User: Which surface of the Excinuclease ABC-like protein does this antibody Fv cover?

Target: MYFTYIIRCKDDSLYTGYTSNIVRRMNEHKLGINSKYTRAKGFEKLEVYFVTNTKSNAMKLEYYIKKLTRNKKLSIIKNPSILINLIDNKEDYIIGKEIEQLT

Starting binder: VH: QVQLVQSGAEVKKPGASVKVSCKASGYTSTQGTVNWVRQATGQGLEWMGWMALNSNIKGYAQKFQGRVTMTRNTSISTAYMELSSLRSEDTAVYYCARGTTSPGYYPGGGLEVWGQGTTVTVSS VL: QSVLTQPPSVSAAPGQKVTISCSGSSSDFAWLRMYWYQQLPGTAPKLLIYSSNKRPSGIPDRFSGSKSGTSATLGITGLQTGDEADYYCGTRDLSENYAVVFGGGTKLTVL

Computed backbone of the complex, before any changes:
């Protein structure tokens, strides 16, 4: 399993990444470990994540999300199906729902 | 209003295979997952694996890897679980369960709708 | 190998309150939503609590859920004889093929 995610930082910035272990990676972001971005900006919450079977699919989705405007990223956070409906290989992903919201 | 209707009880010999069907009736959605869960008499719930309904994503419990195959036929709203190389310890009630059947994003990935169960008995 | 631990049984009189605990063996469970399922004798399980503390439509408010860290609690007030069932907590282990992990179950007896 691989995961592509968007997190919100304490300065309200958005960061996109991918991982093979979403819970471990969120703990690393929370502690400022192995991420210069969240060490500098502070971790606030996981906003959305997507699940796939391959590293390649997780990396493709990460690359796609990183090219989007902030407004489009915010729209995806509110309704993650927007992203799935925009990509050609939507059958290779599902929207993750298992991580508890921080607030 | 969604119901999951499973195929009938089966009696099998050790070494055989069983294929259980799970048909959705009423309002149906192409979103969410189908999970397969079994329960031996007097025992707890044991998850076997899952499959997404609108993607190619699936995962099997490591215990069943190599013996279980999960498939679907979306044109008839039916999911299938096949368990091969049956043993007496595979005697159980087998449930299908769907997560996330509502329009939009239902919070959490809980198992919202369950089939009635299919009793599989493996005896020599 | 993530484990959810529940007491094997609890009992209380009609009209009383009971709680059923669910403890996770891994710190990962602090991040994960918890679910509760009711299984009446001879029937399929039924979703009772989702997202740790929310009730599906049709579940009375005398059923409640909470979670703190790696521990979750199901509370039942105003116990009725019809509440006699097995109760399971559950979550997903995102490190194990998105596996569903169930607790061992708790048998509730209404005396």
């Amino acid at each position: 399993m691989y995961f592509t995610y968007i997190i919100r930082c304490k300065d309200d910035s958005l960061y996109t990444g991918y991982t093979s272990n979403i819970v471990r990676r969120m703990n690393e972001h929370k502690l400022g470990i192995n991420s210069k971005y969240t060490r500098a900006k502070g971790f606030e919450k996981l906003e959305v994540y997507f699940v796939t079977n391959t590293k390649s699919n997780a990396m493709k989705l990460e690359y796609y999300i990183k090219k989007l405007t902030r407004n489009k990223k915010l729209s995806i956070i509110k309704n993650p199906s927007i992203l799935i409906n925009l990509i050609d290989n939507k059958e290779d992903y599902i929207i993750g729902k298992e991580i508890e919201q921080l607030t | 209003q969604v119901q999951l209707v499973q195929s009938g009880a089966e009696v099998k010999k050790p070494g055989a295979s069983v294929k259980v069907s799970c048909k959705a009736s009423g309002y149906t959605s192409t979103q969410g997952t189908v999970n397969w869960v079994r329960q031996a008499t007097g025992q707890g719930l044991e998850w076997m694996g899952w499959m997404a309904l609108n993607s190619n994503i699936k995962g099997y419990a490591q215990k069943f890897q190599g013996r279980v195959t999960m498939t679907r036929n979306t044109s008839i709203s039916t999911a299938y679980m096949e368990l091969s190389s049956l043993r007496s310890e595979d005697t159980a009630v087998y449930y299908c369960a769907r997560g996330t059947t509502s329009p939009g994003y239902y919070p959490g990935g809980g198992l919202e709708v369950w089939g009635q169960g299919t009793t599989v008995t493996v005896s020599s | 190998q993530s484990v959810l631990t529940q007491p094997p049984s609890v009992s209380a009189a009609p009209g009383q309150k009971v709680t059923i605990s669910c403890s996770g063996s891994s710190s990962d469970f602090a991040w994960l939503r918890m679910y509760w399922y009711q299984q009446l004798p001879g029937t399929a399980p039924k979703l009772l609590i989702y997202s740790s503390n929310k009730r599906p439509s049709g579940i009375p408010d005398r059923f409640s859920g909470s979670k703190s860290g790696t521990s979750a609690t199901l509370g039942i007030t105003g116990l009725q004889t019809g509440d006699e069932a097995d109760y399971y907590c559950g979550t997903r282990d995102l490190s194990e093929n998105y596996a569903v992990v169930f607790g061992g179950g708790t048998k509730l007896t209404v005396l």

Model: It covers a helical patch around Val23 and Asn27, strand residues including Phe3 and Val51, and the stretch from Glu91 to Glu100. Every structure and binding outcome here is computed, not measured. H: and L: mark the binder's heavy and light chains, and target residues have no prefix. Numbering is sequential along each chain.

User: Real talk, is L:W31I bad news for binding?

Model: Yes, predicted binding suffers. In CDR-L1, L:Trp31 lies against Val23, Met26, Asn27, Phe43 and Ile99, and hydrogen-bonds to Asn27 and the Glu100 backbone. The mutant cannot be placed reliably, perhaps because isoleucine lacks the indole's breadth and polar NH. The starting design remains the incumbent, the best so far.

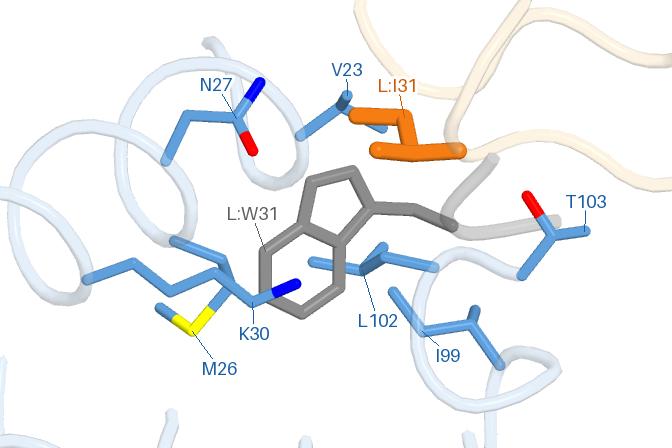
L:W31I is shown near Val23, Met26, Asn27 and Ile99, with the old side chain gray, the new one orange and target residues blue. Here and below, any dashes link polar atoms that lie close in one sampled model; a bond that most other predictions lack is treated as absent in the text.

User: Should I prioritize H:P107V when choosing which binders to make?

Model: Yes, predicted binding rises. H:Pro107 in CDR-H3 makes no consistent contact, whereas valine rests on Ile94 and forms backbone hydrogen bonds with Ile95 and Lys97. Unlike proline, valine has a backbone NH and favors an extended shape, which probably lets the loop pair with this strand. This mutant becomes the incumbent.

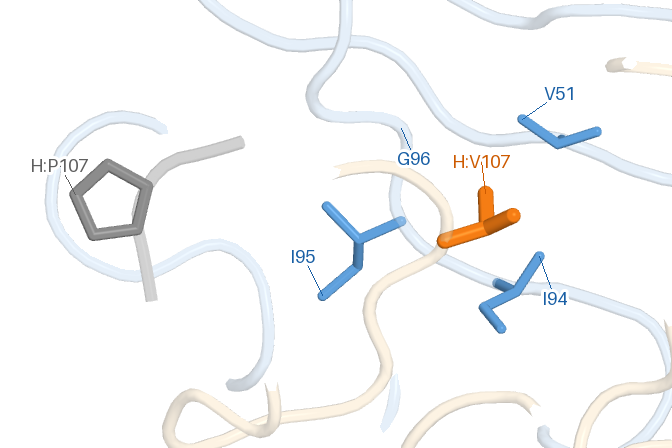
H:P107V is shown beside Ile94, Ile95 and Gly96, with the old binder laid onto the new pose.

User: Would you expect L:Y98F to destabilise the complex?

Model: Yes, severely, according to the prediction. L:Tyr98 in CDR-L3 sits among Met1, Phe3, Val51 and Glu98, hydrogen-bonding to Tyr49 and the Lys97 backbone. Phenylalanine lacks only the hydroxyl, yet gives no dependable pose, suggesting that this group anchors the ring. The incumbent stays.

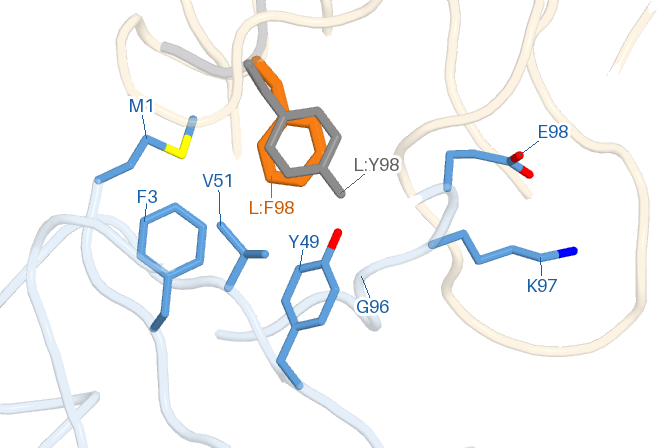
L:Y98F is shown among Phe3, Tyr49, Val51 and Lys97.

User: Are H:G59H, H:Y106W and H:V107E together bad news?

Model: Yes, modelled binding suffers badly, so none is kept. In the incumbent, H:Gly59 in CDR-H2 grazes Met1, H:Tyr106 leans on Ile95 and Lys97, and H:Val107 covers Ile94. The mutant has no trustworthy placement. A charge against hydrophobic Ile94 could be costly, as could the bulkier rings, but no substitution can be blamed individually.

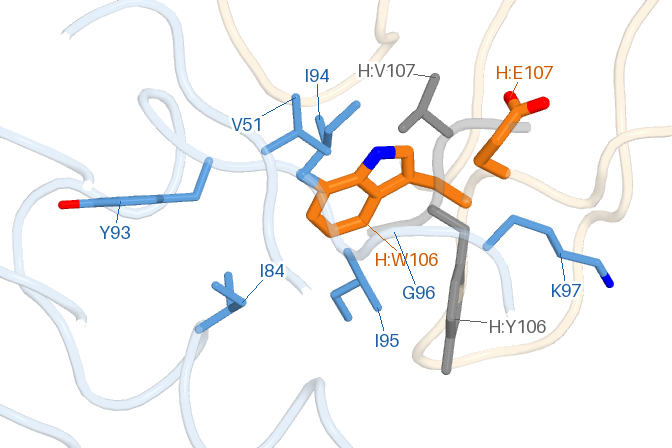
H:Y106W and H:V107E are shown near Ile94, Ile95 and Lys97.

User: Does H:S102A deserve priority?

Model: Not particularly, as predicted binding is about unchanged. H:Ser102 in CDR-H3 hydrogen-bonds to Lys97, which alanine only brushes. That bond seems to add little, possibly because water can replace it. The incumbent keeps serine.

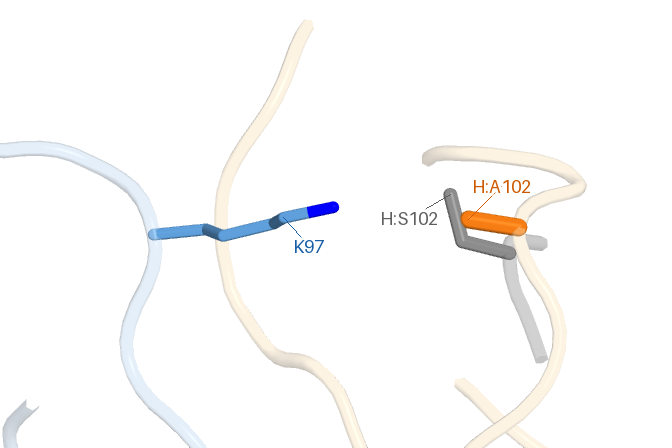
H:S102A is shown beside Lys97.

User: Would L:N97R destabilise the complex?

Model: No, computed stability stays much the same. Either side chain at this CDR-L3 position hardly reaches Met1. Elsewhere, H:Ile57 gains contact with Met1, while L:Tyr98 loses its bond to the Lys97 backbone. The substitution is not carried forward.

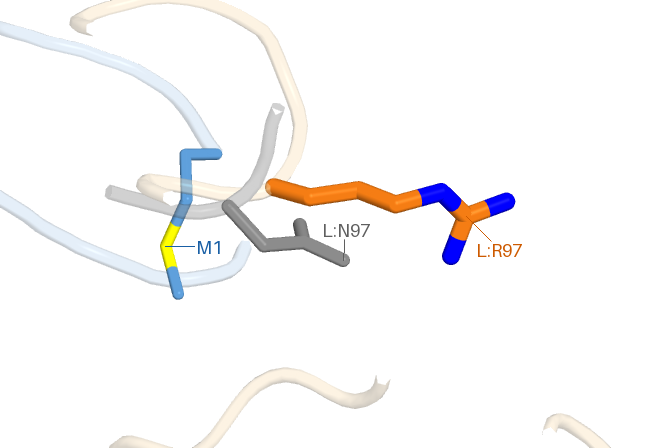
L:N97R is shown beside Met1.

User: Is combining H:Y105W, L:L32A and L:S52H bad news?

Model: No, it's neutral news for predicted binding. In CDR-H3, tryptophan keeps H:Tyr105's contacts with Ile84 and Ile95, trading a hydrogen bond to Asn85 for packing against Lys90. L:Leu32 in CDR-L1 is marginal to the interface, as is its replacement. In CDR-L2, histidine preserves L:Ser52's hydrogen bond to Glu100 and also rests against it, while L:Arg33 gains a salt bridge there. The effects may be small or may cancel, and the incumbent stands.

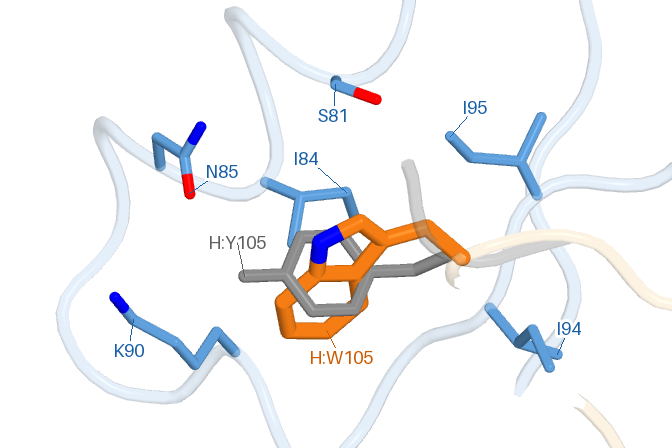
H:Y105W is shown near Ile84, Asn85, Lys90 and Ile95.

User: Should I prioritize a mutant with H:N56R, H:I57V and L:M34F?

Model: Yes, binding is expected to rise. In CDR-H2, H:Arg56 retains the backbone bond with Glu91 and adds a salt bridge to Asp92. The smaller H:Val57 still meets Thr52, Asp92, Tyr93 and Ile94, but not Asn53. Neither L:Met34 nor L:Phe34 consistently touches the target. Some hydrogen bonds to Lys97, Glu98 and Glu100 disappear elsewhere. The new charge pairing is a plausible reason for the gain, though it is never tested alone. All three substitutions enter the incumbent.

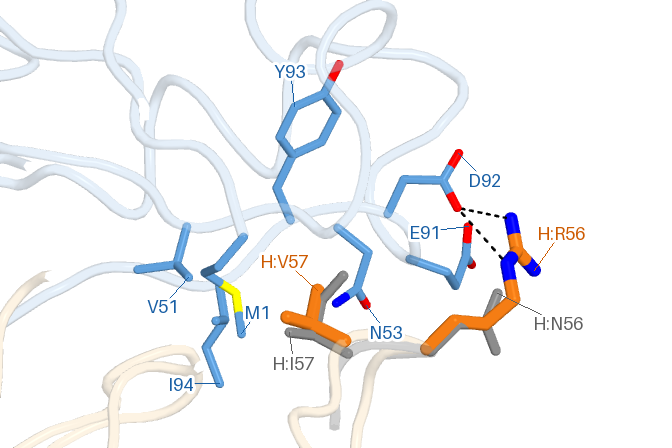
H:N56R and H:I57V are shown near Glu91, Asp92, Tyr93 and Ile94.

User: Would you expect L:N97K to weaken the complex?

Model: No, modelled stability is about the same. Like asparagine and arginine, lysine merely skims Met1, so its charge apparently finds no partner. Nearby contacts shift without net benefit, and the incumbent keeps asparagine.

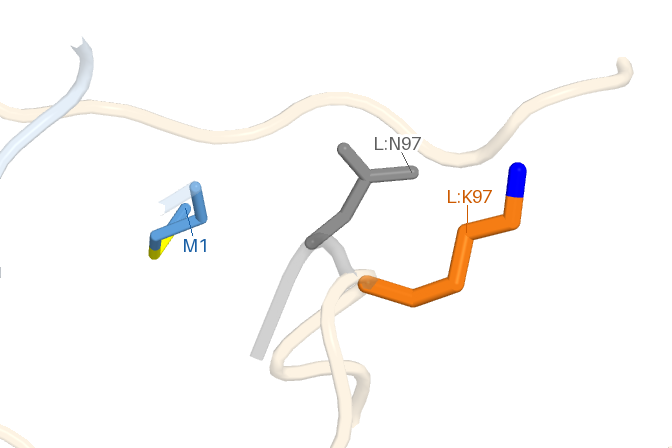
L:N97K is shown next to Met1.

User: Real talk, is H:V107P bad news?

Model: Yes, predicted binding falls. Restoring proline removes the packing on Ile94 and the backbone bonds with Ile95 and Lys97. H:Tyr105 also lets go of Ile84 and Ile95, suggesting that proline disturbs the neighboring loop. Light-chain contacts gained elsewhere do not appear to compensate, so valine stays.

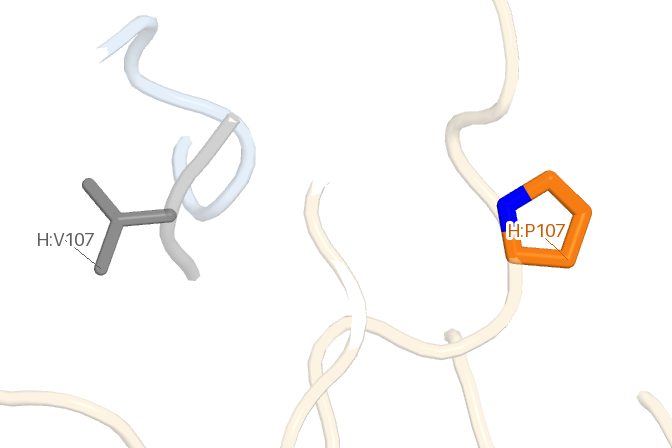
H:V107P is shown with the old binder laid onto the new pose and no target residue close enough to draw.

User: Should I prioritize H:Y105W on its own?

Model: Yes, computed binding rises. Tryptophan again gives up the Asn85 hydrogen bond, holds Ile84 and Ile95, and reaches Lys90. Its larger ring probably buries more nonpolar surface. H:Ser55 also gains a bond to the Tyr93 backbone, and H:Gly109 one to Glu98. The earlier neutral result may reflect the accompanying substitutions or the different background. This mutant is the new incumbent.

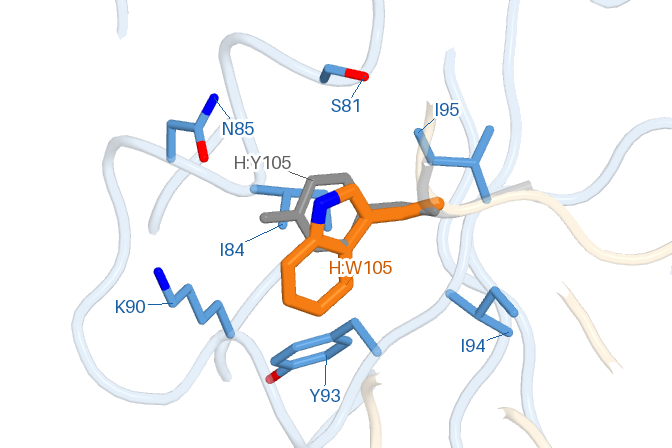
H:Y105W is shown among Ile84, Asn85, Lys90 and Ile95.

User: Would L:Y98R destabilise the complex?

Model: Yes, the predicted loss is large. Arginine retains only a glancing contact with Met1, losing tyrosine's packing around Phe3, Tyr49 and Val51 along with its hydrogen bonds. The salt bridge from L:Arg92 to Glu98 goes too. A flexible, charged chain seems a poor match for this largely nonpolar site. The incumbent is unchanged.

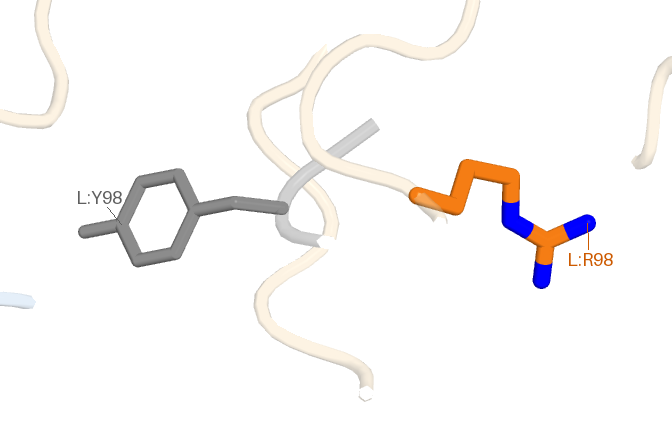
L:Y98R is shown with the old binder laid onto the new pose and no target residue near enough to draw.

User: Is L:D28M bad news for binding?

Model: Yes, binding is predicted to suffer. L:Asp28 in CDR-L1 rests against Val23, whereas methionine makes no lasting contact despite being more hydrophobic. The short aspartate may fit better or help shape the loop, and it stays.

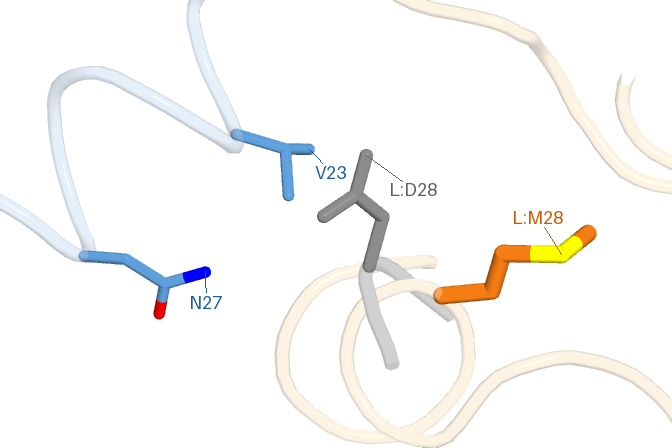
L:D28M is shown near Val23 and Asn27.

User: Should L:L32F be a priority?

Model: No, deprioritize it, because modelled binding falls. Phenylalanine presses on Val23, which leucine only grazes, but L:Trp31 loses Phe43, and L:Tyr35 and L:Arg92 lose their packing against Glu98. The added bulk probably displaces useful neighbors. The incumbent keeps leucine.

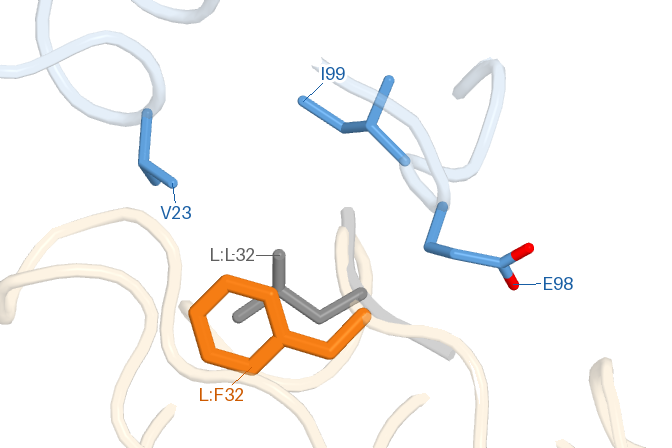
L:L32F is shown near Val23, Glu98 and Ile99.

User: Would you expect H:V57R to destabilise the complex?

Model: Yes, predicted stability drops sharply. H:Val57 nestles against Thr52, Asp92, Tyr93 and Ile94, and with arginine no convincing pose emerges. Despite the acidic residues nearby, this spot is probably too snug for a long, charged side chain. Valine stays.

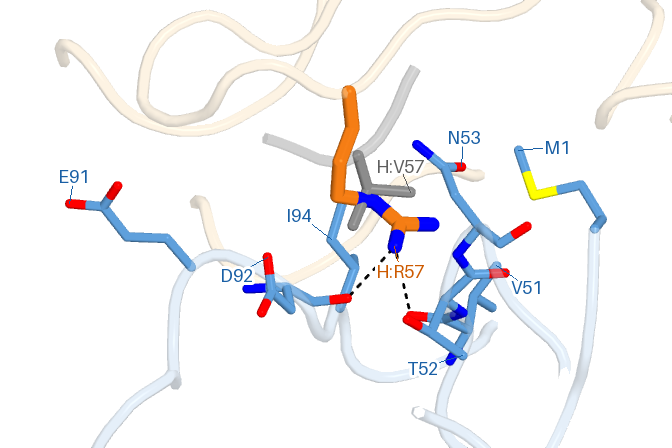
H:V57R is shown near Thr52, Glu91, Asp92 and Ile94.

User: Which design comes out best overall?

Model: It is the incumbent carrying H:N56R, H:I57V, H:Y105W, H:P107V and L:M34F, which is predicted to bind far better than the starting design.

Final binder: VH: QVQLVQSGAEVKKPGASVKVSCKASGYTSTQGTVNWVRQATGQGLEWMGWMALNSRVKGYAQKFQGRVTMTRNTSISTAYMELSSLRSEDTAVYYCARGTTSPGWYVGGGLEVWGQGTTVTVSS VL: QSVLTQPPSVSAAPGQKVTISCSGSSSDFAWLRFYWYQQLPGTAPKLLIYSSNKRPSGIPDRFSGSKSGTSATLGITGLQTGDEADYYCGTRDLSENYAVVFGGGTKLTVL

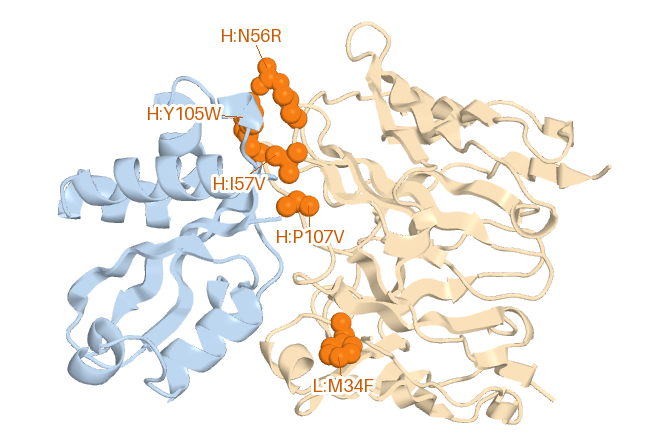
The whole final complex is shown with the target pale blue, the binder pale orange and side chains that differ from the start as orange spheres.

User: What does this target want from a binder?

Model: The predictions favor a CDR-H3 that pairs its backbone with Ile95 and Lys97, with hydrophobic H:Val107 on Ile94 and the broad ring of H:Trp105 against Ile84 and Lys90. They also favor aromatics that can hydrogen-bond: L:Trp31 on the helix, and L:Tyr98, hydroxyl included, beside Tyr49. A compact nonpolar residue suits H:57. Positive partners for the acidic residues, H:Arg56, L:Arg92 and L:Lys67, feature in the best design, though their individual worth is untested.

The predictions argue against proline at H:107, arginine at H:57, phenylalanine or arginine at L:98, isoleucine at L:31, and added hydrophobic bulk at L:28 or L:32. The substitutions tried at H:102 and L:97 make little predicted difference.